Q: The target is a bacterial protein annotated as Bacteriophage T5 Orf172 DNA-binding domain-containing protein.

Target sequence: MRMRFRTCYLYVLPLAYEDILKLGISHDPLARAQAFSRRYYEFFDLSRSLLVEFDSRREAQARETELHRKLRDWNAVQPITVPGVAEGKTEWYRGAYAALLADISDDAASGYTVHAPALGWW

Starting minibinder: MSEEEREDVRDVVLELLENALLSLEGARHYLREAYDILRKYGMGDPELMRLIRRVLRSPMSDAEARRTIREMIAIVRRMEEEARAAQ

Predicted structure:
């Protein structure tokens, strides 16, 4: 069995009932979403979720850092429904979805595999 | 085993440990998987493996479990720093 987890995803997970989203990276976005909530399909709006595939965590992290910097003016307080021990307390953004979608469309134009929206991926 | 492969293993283990912090209800699953991966690739630092076994086998409060998992994360991040410094 191959244990090399080369693909790393940049993910955008909007909340179902607020204009707040989480931006992050993960080798297993499904497991990460499930760790946030057992009912992740109700907690997040997967119909607006976005995923970008990278060949390595290093590449995904570089893109994530760039996007966090671009989005700092949209930065929001972590939702109270998220466990307080979670890393990335400052990686929540309010009202940023359209800006992120535009940036992620550029990734598709650059040849990255993009799931926008990622509903069928989950 | 190449340094790139070691980096991948550390990345996956870190993500599993982070998931355990997010969900203590699922923590046993994440920790068992991390333990198995570390054993498989011969990357089981003795202290790290002892901490994982402790959480898997001992009753403890949520606060104790989280503190122990944070210690596991610190060990793996130190391994990352040491690997980077060796280059």
């Amino acid at each position: 069995m191959r244990m090399r987890f080369r693909t790393c995803y940049l993910y955008v997970l909007p909340l179902a009932y607020e204009d707040i989203l989480k931006l992050g990276i993960s080798h297993d976005p499904l497991a990460r979403a499930q760790a946030f909530s057992r009912r992740y399909y109700e907690f997040f709006d997967l119909s607006r979720s976005l995923l970008v595939e990278f060949d390595s965590r290093r590449e995904a992290q570089a893109r994530e850092t760039e996007l966090h910097r671009k989005l700092r003016d949209w930065n929001a307080v972590q939702p109270i429904t998220v466990p307080g021990v979670a890393e990335g307390k400052t990686e929540w953004y309010r009202g940023a979805y359209a800006a992120l979608l535009a940036d992620i469309s550029d990734d598709a134009a650059s040849g990255y595999t993009v799931h926008a929206p990622a509903l069928g991926w989950w | 085993m190449s340094e790139e492969e070691r980096e991948d293993v550390r990345d996956v283990v870190l993500e599993l440990l982070e998931n355990a912090l997010l969900s203590l209800e699922g923590a046993r699953h994440y920790l068992r998987e991390a333990y198995d991966i570390l054993r498989k690739y011969g990357m089981g630092d003795p202290e790290l493996m002892r901490l994982i076994r402790r959480v898997l086998r001992s009753p403890m409060s949520d606060a104790e479990a989280r503190r122990t998992i944070r210690e596991m994360i610190a060990i793996v991040r130190r391994m990352e720093e040491e690997a980077r410094a060796a280059q």

A: The structures and binding effects here, however plausible, are computed rather than measured.

Q: In the binder, Asp11 forms a salt bridge with target Arg57, while Leu16 and Val76 make no steady contact. How would D11E/L16Y/V76A change the interaction?

A: It is predicted to strengthen it, and this design becomes the running best. Glu11 lies against Arg57 and hydrogen-bonds to target His27, Tyr16 hydrogen-bonds to target Asp28, and Ala76 stays uninvolved. The longer side chains probably help by reaching new partners, though no mutation can take sole credit.

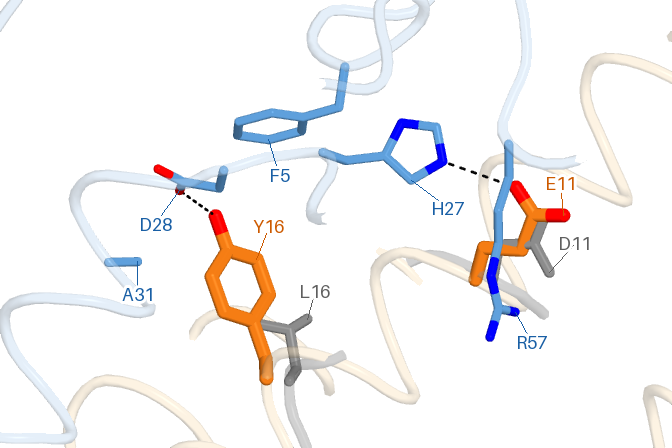
D11E and L16Y near target His27, Asp28 and Arg57, with old side chains gray, new ones orange and target residues blue. In every panel, a dashed line is a polar contact in that particular model; the text counts only contacts that most of the models share.

Q: Binder Glu4 grazes target Arg6, while Glu18 and Glu80 pair with target Arg32 and Arg57. Is E4K/E18L/E80R bad news for binding?

A: Yes, predicted binding suffers badly. Both salt bridges vanish, and Lys4 meets target Ser56 but sits near the like-charged Arg6. An arginine-rich surface probably needs those acids.

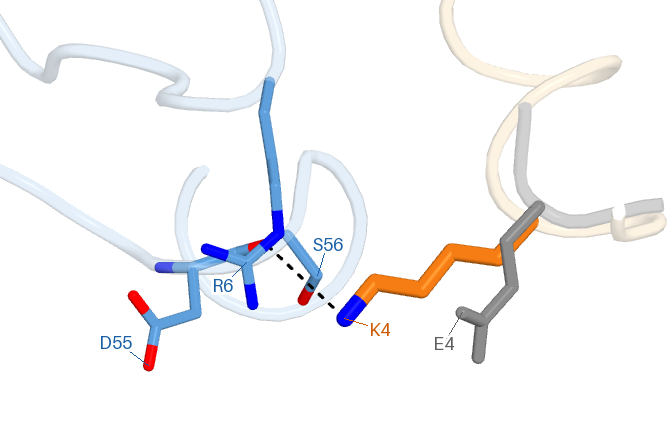
E4K with target Arg6, Asp55 and Ser56.

Q: Besides that Glu18 bridge, binder Asn19 hydrogen-bonds to target Arg32, and Leu22 nestles against target Ala35, Phe36 and Ala86. Would one expect E18T/N19Q/L22F to bind less well than the running best?

A: Yes, far weaker binding is expected. No reliable bound arrangement emerges, so there are no new contacts to interpret. Larger residues at 19 and 22 may fit poorly, but that is conjecture.

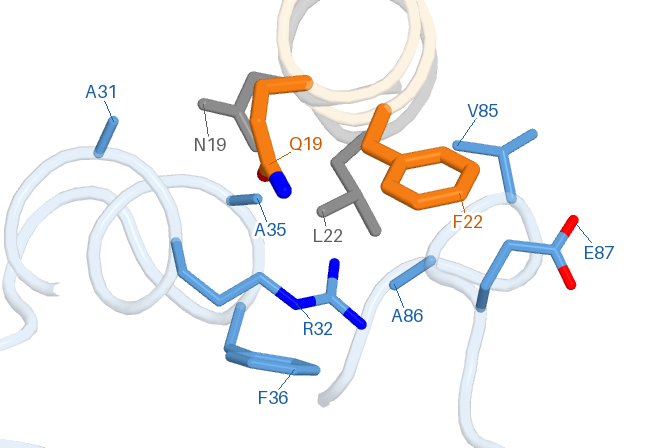
L22F and N19Q with target Arg32, Ala35, Phe36 and Ala86.

Q: Binder Asp8 touches target Met3 and pairs with Arg6, Leu21 brushes target Val85, and Glu25 pairs with target Arg38. Does D8Y/L21K/E25Q reduce binding?

A: Yes, in the prediction. Tyr8 lies against target Phe5, Arg6 and His27, and Lys21 pairs with target Glu87, but Gln25 only skims Arg38. The gains apparently cannot replace the original charge pairs.

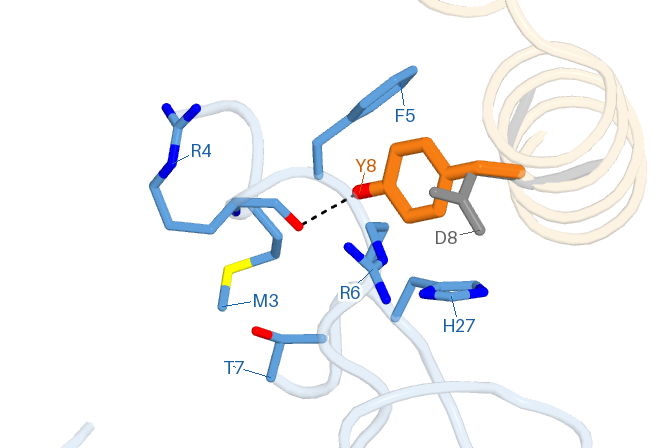
D8Y with target Phe5, Arg6 and His27.

Q: Binder Arg70 just reaches target Val85. What would E18D/R70Q/E80K do, given that it also changes the partners of target Arg32 and Arg57?

A: It would weaken modelled binding. Asp18 keeps the Arg32 bridge and adds a hydrogen bond to target Glu87's backbone, while Gln70 changes little. Lys80 loses Arg57, making that charge reversal a likely cost.

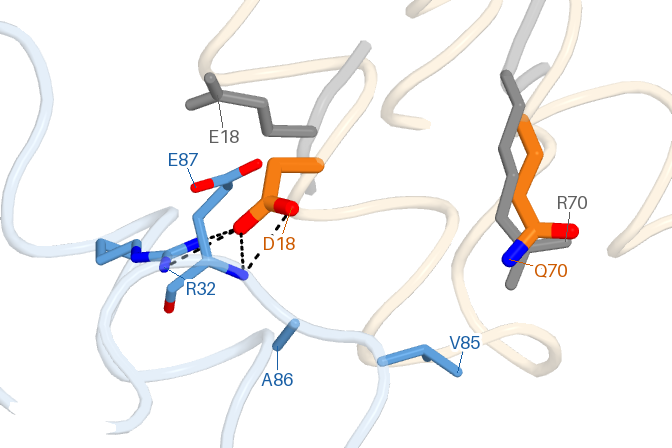
E18D and R70Q with target Arg32, Val85 and Glu87.

Q: Binder Arg77 pairs with target Glu87, which also lies close to binder Glu18, and Glu80 pairs with target Arg57. Does E18K/R77K/E80Q spell trouble?

A: Yes, predicted binding falls sharply. Lys18 trades Arg32 for a bridge to Glu87, Lys77 hardly reaches Glu87, and Gln80 loses contact. Relieving the repulsion at 18 seems too little compensation.

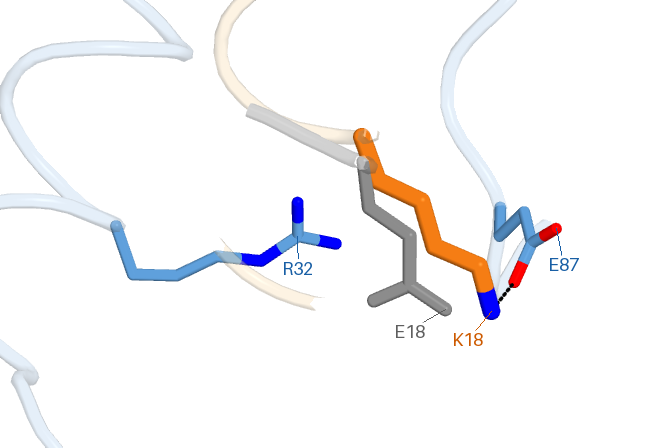
E18K with target Arg32 and Glu87.

Q: Binder Glu11 contacts target His27 and Arg57, Val12 rests against target Phe5 and His27, and Glu18 pairs with target Arg32. Should we expect E11L/V12I/E18D to trail the running best?

A: Yes, weaker binding is expected. Ile12 keeps the same neighbours, but Leu11 cannot hydrogen-bond to His27. Asp18 misses Arg32 this time while staying near target Glu87, so the shorter acid looks less dependable.

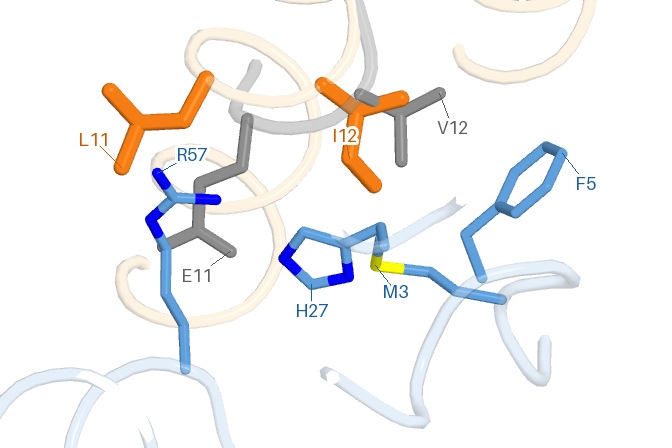
V12I and E11L with target Phe5, His27 and Arg57.

Q: Binder Glu5 grazes target Met1. Does E5I/E11W/E25Y, which also replaces the acids beside target Arg57 and Arg38, lower binding?

A: Yes, it is predicted to. Ile5 touches target Met3, Trp11 touches Arg57 and Tyr25 touches Arg38, but the His27 hydrogen bond and Arg38 salt bridge go. Bulk seems a poor substitute for charge here.

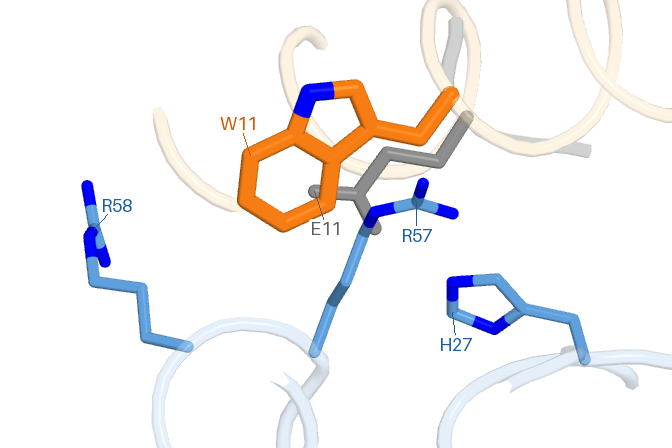
E11W with target His27, Arg57 and Arg58.

Q: On the binder's fourth helix, Arg77 and Glu80 pair with target Glu87 and Arg57. How would R77I/E80A affect the interaction?

A: It would weaken it, by prediction. Neither replacement holds a contact, and the other contacts stay put. That suggests at least one of those bridges contributes.

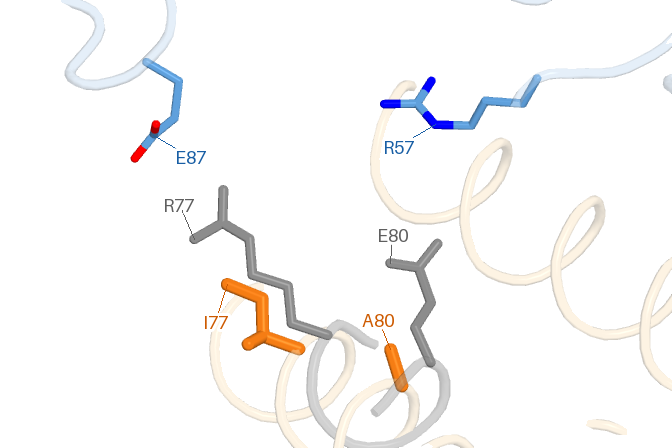
R77I and E80A with target Arg57 and Glu87.

Q: Binder Tyr30 leans on target Ala35, and Glu11 on target Arg57 while bonding to His27. Is E11N/Y30H bad news?

A: No, it is neutral news: predicted binding is about the same, and the running best stays. Asn11 still touches Arg57, His30 shifts to target Ala31, and binder Glu4 settles against target Arg6. The His27 hydrogen bond disappears, so it seems dispensable, at least in this combination.

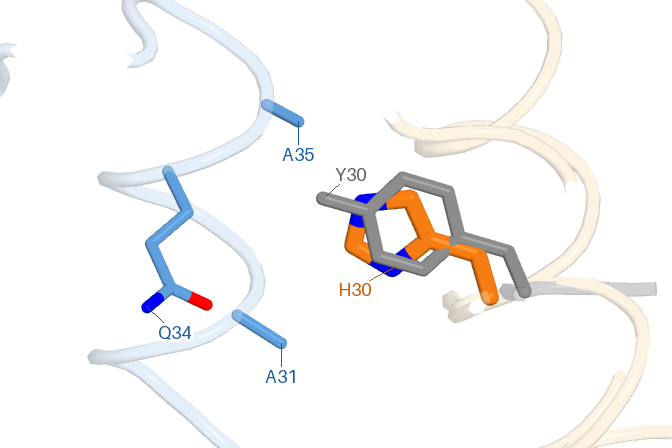
Y30H with target Ala31, Gln34 and Ala35.

Q: Binder Glu15 hydrogen-bonds to target Ser26 and the His27 backbone, Ser23 touches target Ala35, and Glu25 pairs with target Arg38. Would one anticipate poorer binding from E15Q/S23A/E25G?

A: Yes, much poorer binding is anticipated, and the complex cannot be modelled with confidence. Losing the Glu15 anchor or the Arg38 bridge could matter, as could a more flexible binder loop, but these cannot be separated.

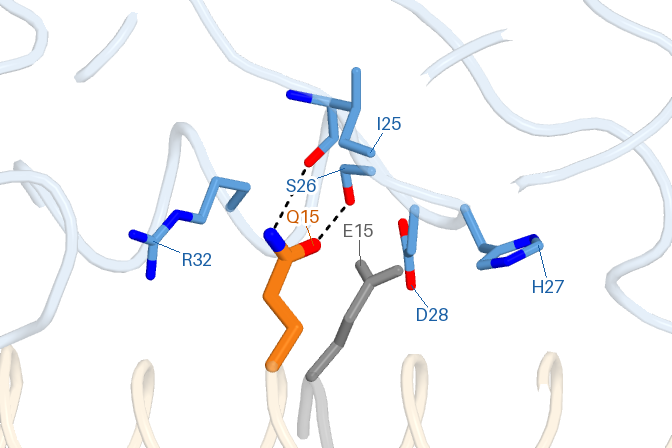
E15Q with target Ser26, His27 and Asp28.

Q: Binder Lys40 touches target Met1. Does K40R/R77L/E80D, which also alters the partners of target Glu87 and Arg57, reduce binding?

A: Yes, predicted binding drops steeply. Leu77 and Asp80 both lose contact, and Arg40 approaches target Arg4. Repulsion probably compounds the lost bridges, and aspartate appears too short at 80.

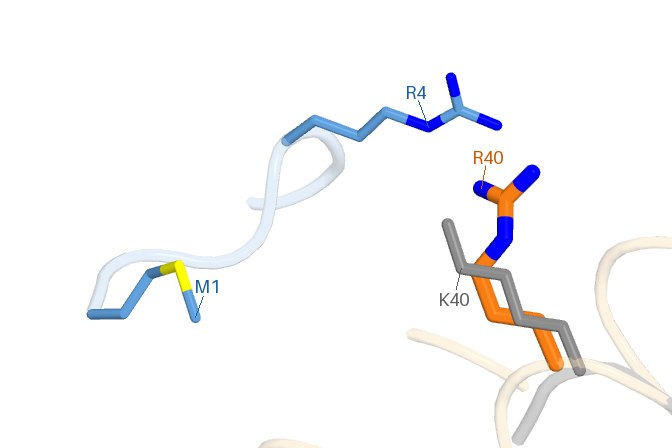
K40R with target Met1 and Arg4.

Q: How would E11R/K40N change things, replacing the binder residues at target His27, Arg57 and Met1?

A: It is predicted to weaken binding. Arg11 puts positive charge beside Arg57 and loses the His27 hydrogen bond, while Asn40 lets go of the target. Repulsion is a plausible contributor.

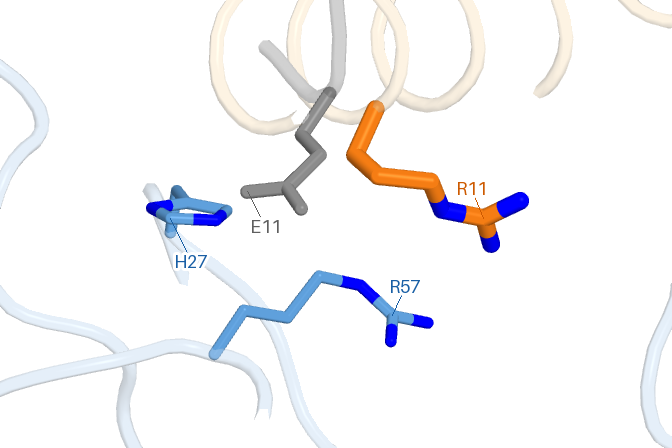
E11R with target His27 and Arg57.

Q: Binder Glu15 holds target Ser26 and His27, while Glu18 and Arg77 pair with target Arg32 and Glu87. Is E15D/E18I/R77F bad for binding?

A: Yes, computed binding suffers heavily. Asp15 keeps the hydrogen bonds and even pairs with Arg32, but Ile18 scarcely reaches that arginine and Phe77 makes no steady contact. Hydrophobic residues seem ill suited to these charged partners.

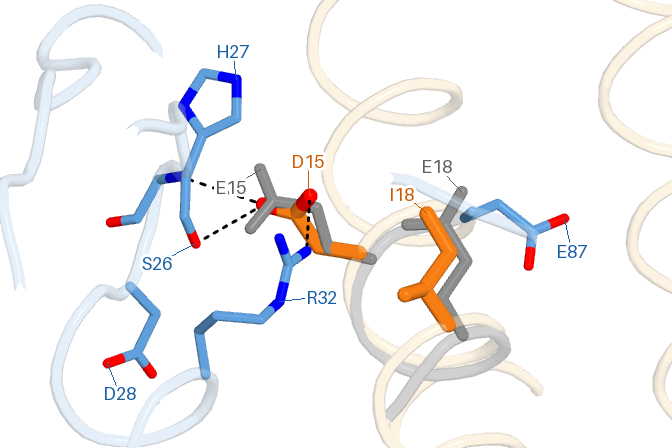
E15D and E18I with target Ser26, His27, Arg32 and Glu87.

Q: Binder Glu5 only brushes target Met1, and Gly26, in a loop, has no steady partner. Would one expect E5D/G26D to bind less well than the running best?

A: No, better binding is expected, and this becomes the running best. Asp5 touches target Met3 and pairs with Arg6, while Asp26 pairs with target Arg38. Both likely help by adding salt bridges without sacrificing any, though neither is tried alone.

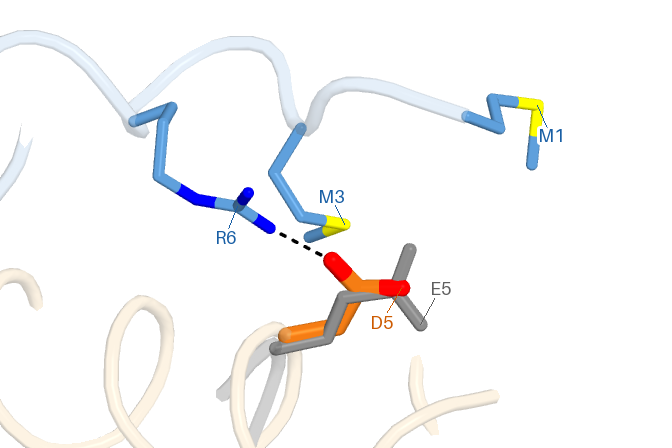
E5D with target Met1, Met3 and Arg6.

Q: Binder Asp5 now pairs with target Arg6, and Glu11 still bonds to target His27. Does D5S/E11L reduce binding?

A: Yes, greatly, according to the prediction. Ser5 keeps target Met3 but loses Arg6, and binder Asp8 also eases away from that arginine. Leu11 touches target Arg57 without the His27 bond. Since the earlier Asn11 design tolerated losing that bond, the weakened grip on Arg6 may matter more.

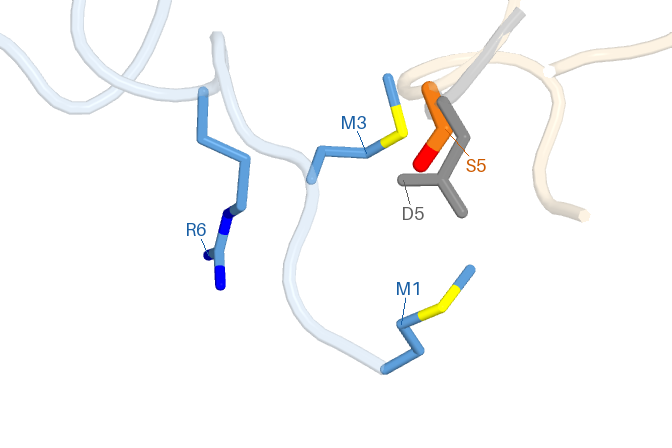
D5S with target Met1, Met3 and Arg6.

Q: Which design comes out best, and what does this target want?

A: The one carrying E5D/D11E/L16Y/G26D/V76A, with a confidently modelled interface and far better predicted binding than the start.

Final sequence: MSEEDREDVREVVLEYLENALLSLEDARHYLREAYDILRKYGMGDPELMRLIRRVLRSPMSDAEARRTIREMIAIARRMEEEARAAQ

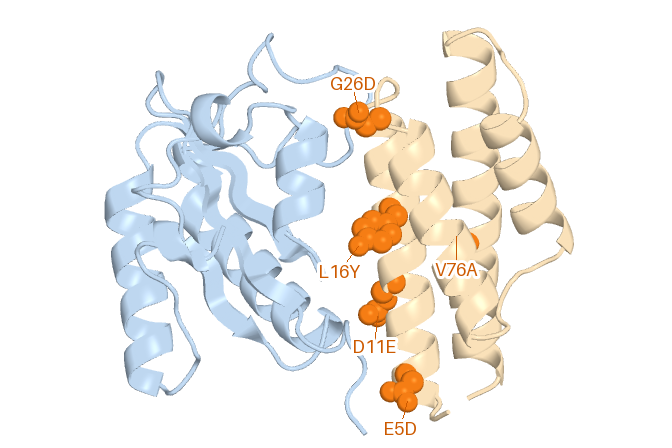
The whole final complex, with the target pale blue, the binder pale orange and side chains that differ from the start as orange spheres.

A: The predictions favor acids facing the target's arginines: binder Glu4, Asp5 and Asp8 at Arg6, Glu18 at Arg32, and Glu25 and Asp26 at Arg38. Binder Arg77 complements target Glu87. Glu80 also seems worth keeping, although its Arg57 bridge is not evident in the final model.

The binder's first helix carries much of the interface. Glu15, Tyr16 and Asn19 hydrogen-bond to target Ser26, Asp28 and Arg32 respectively, and position 11 appears to suit glutamate or asparagine. Aliphatic Val12 and Leu22 cover the patches at target Phe5 and Ala35/Phe36.

The predictions disfavor positive charge beside target arginines and swapping salt bridges for hydrophobic bulk. Because mutations always come in groups, each single-position preference remains an inference.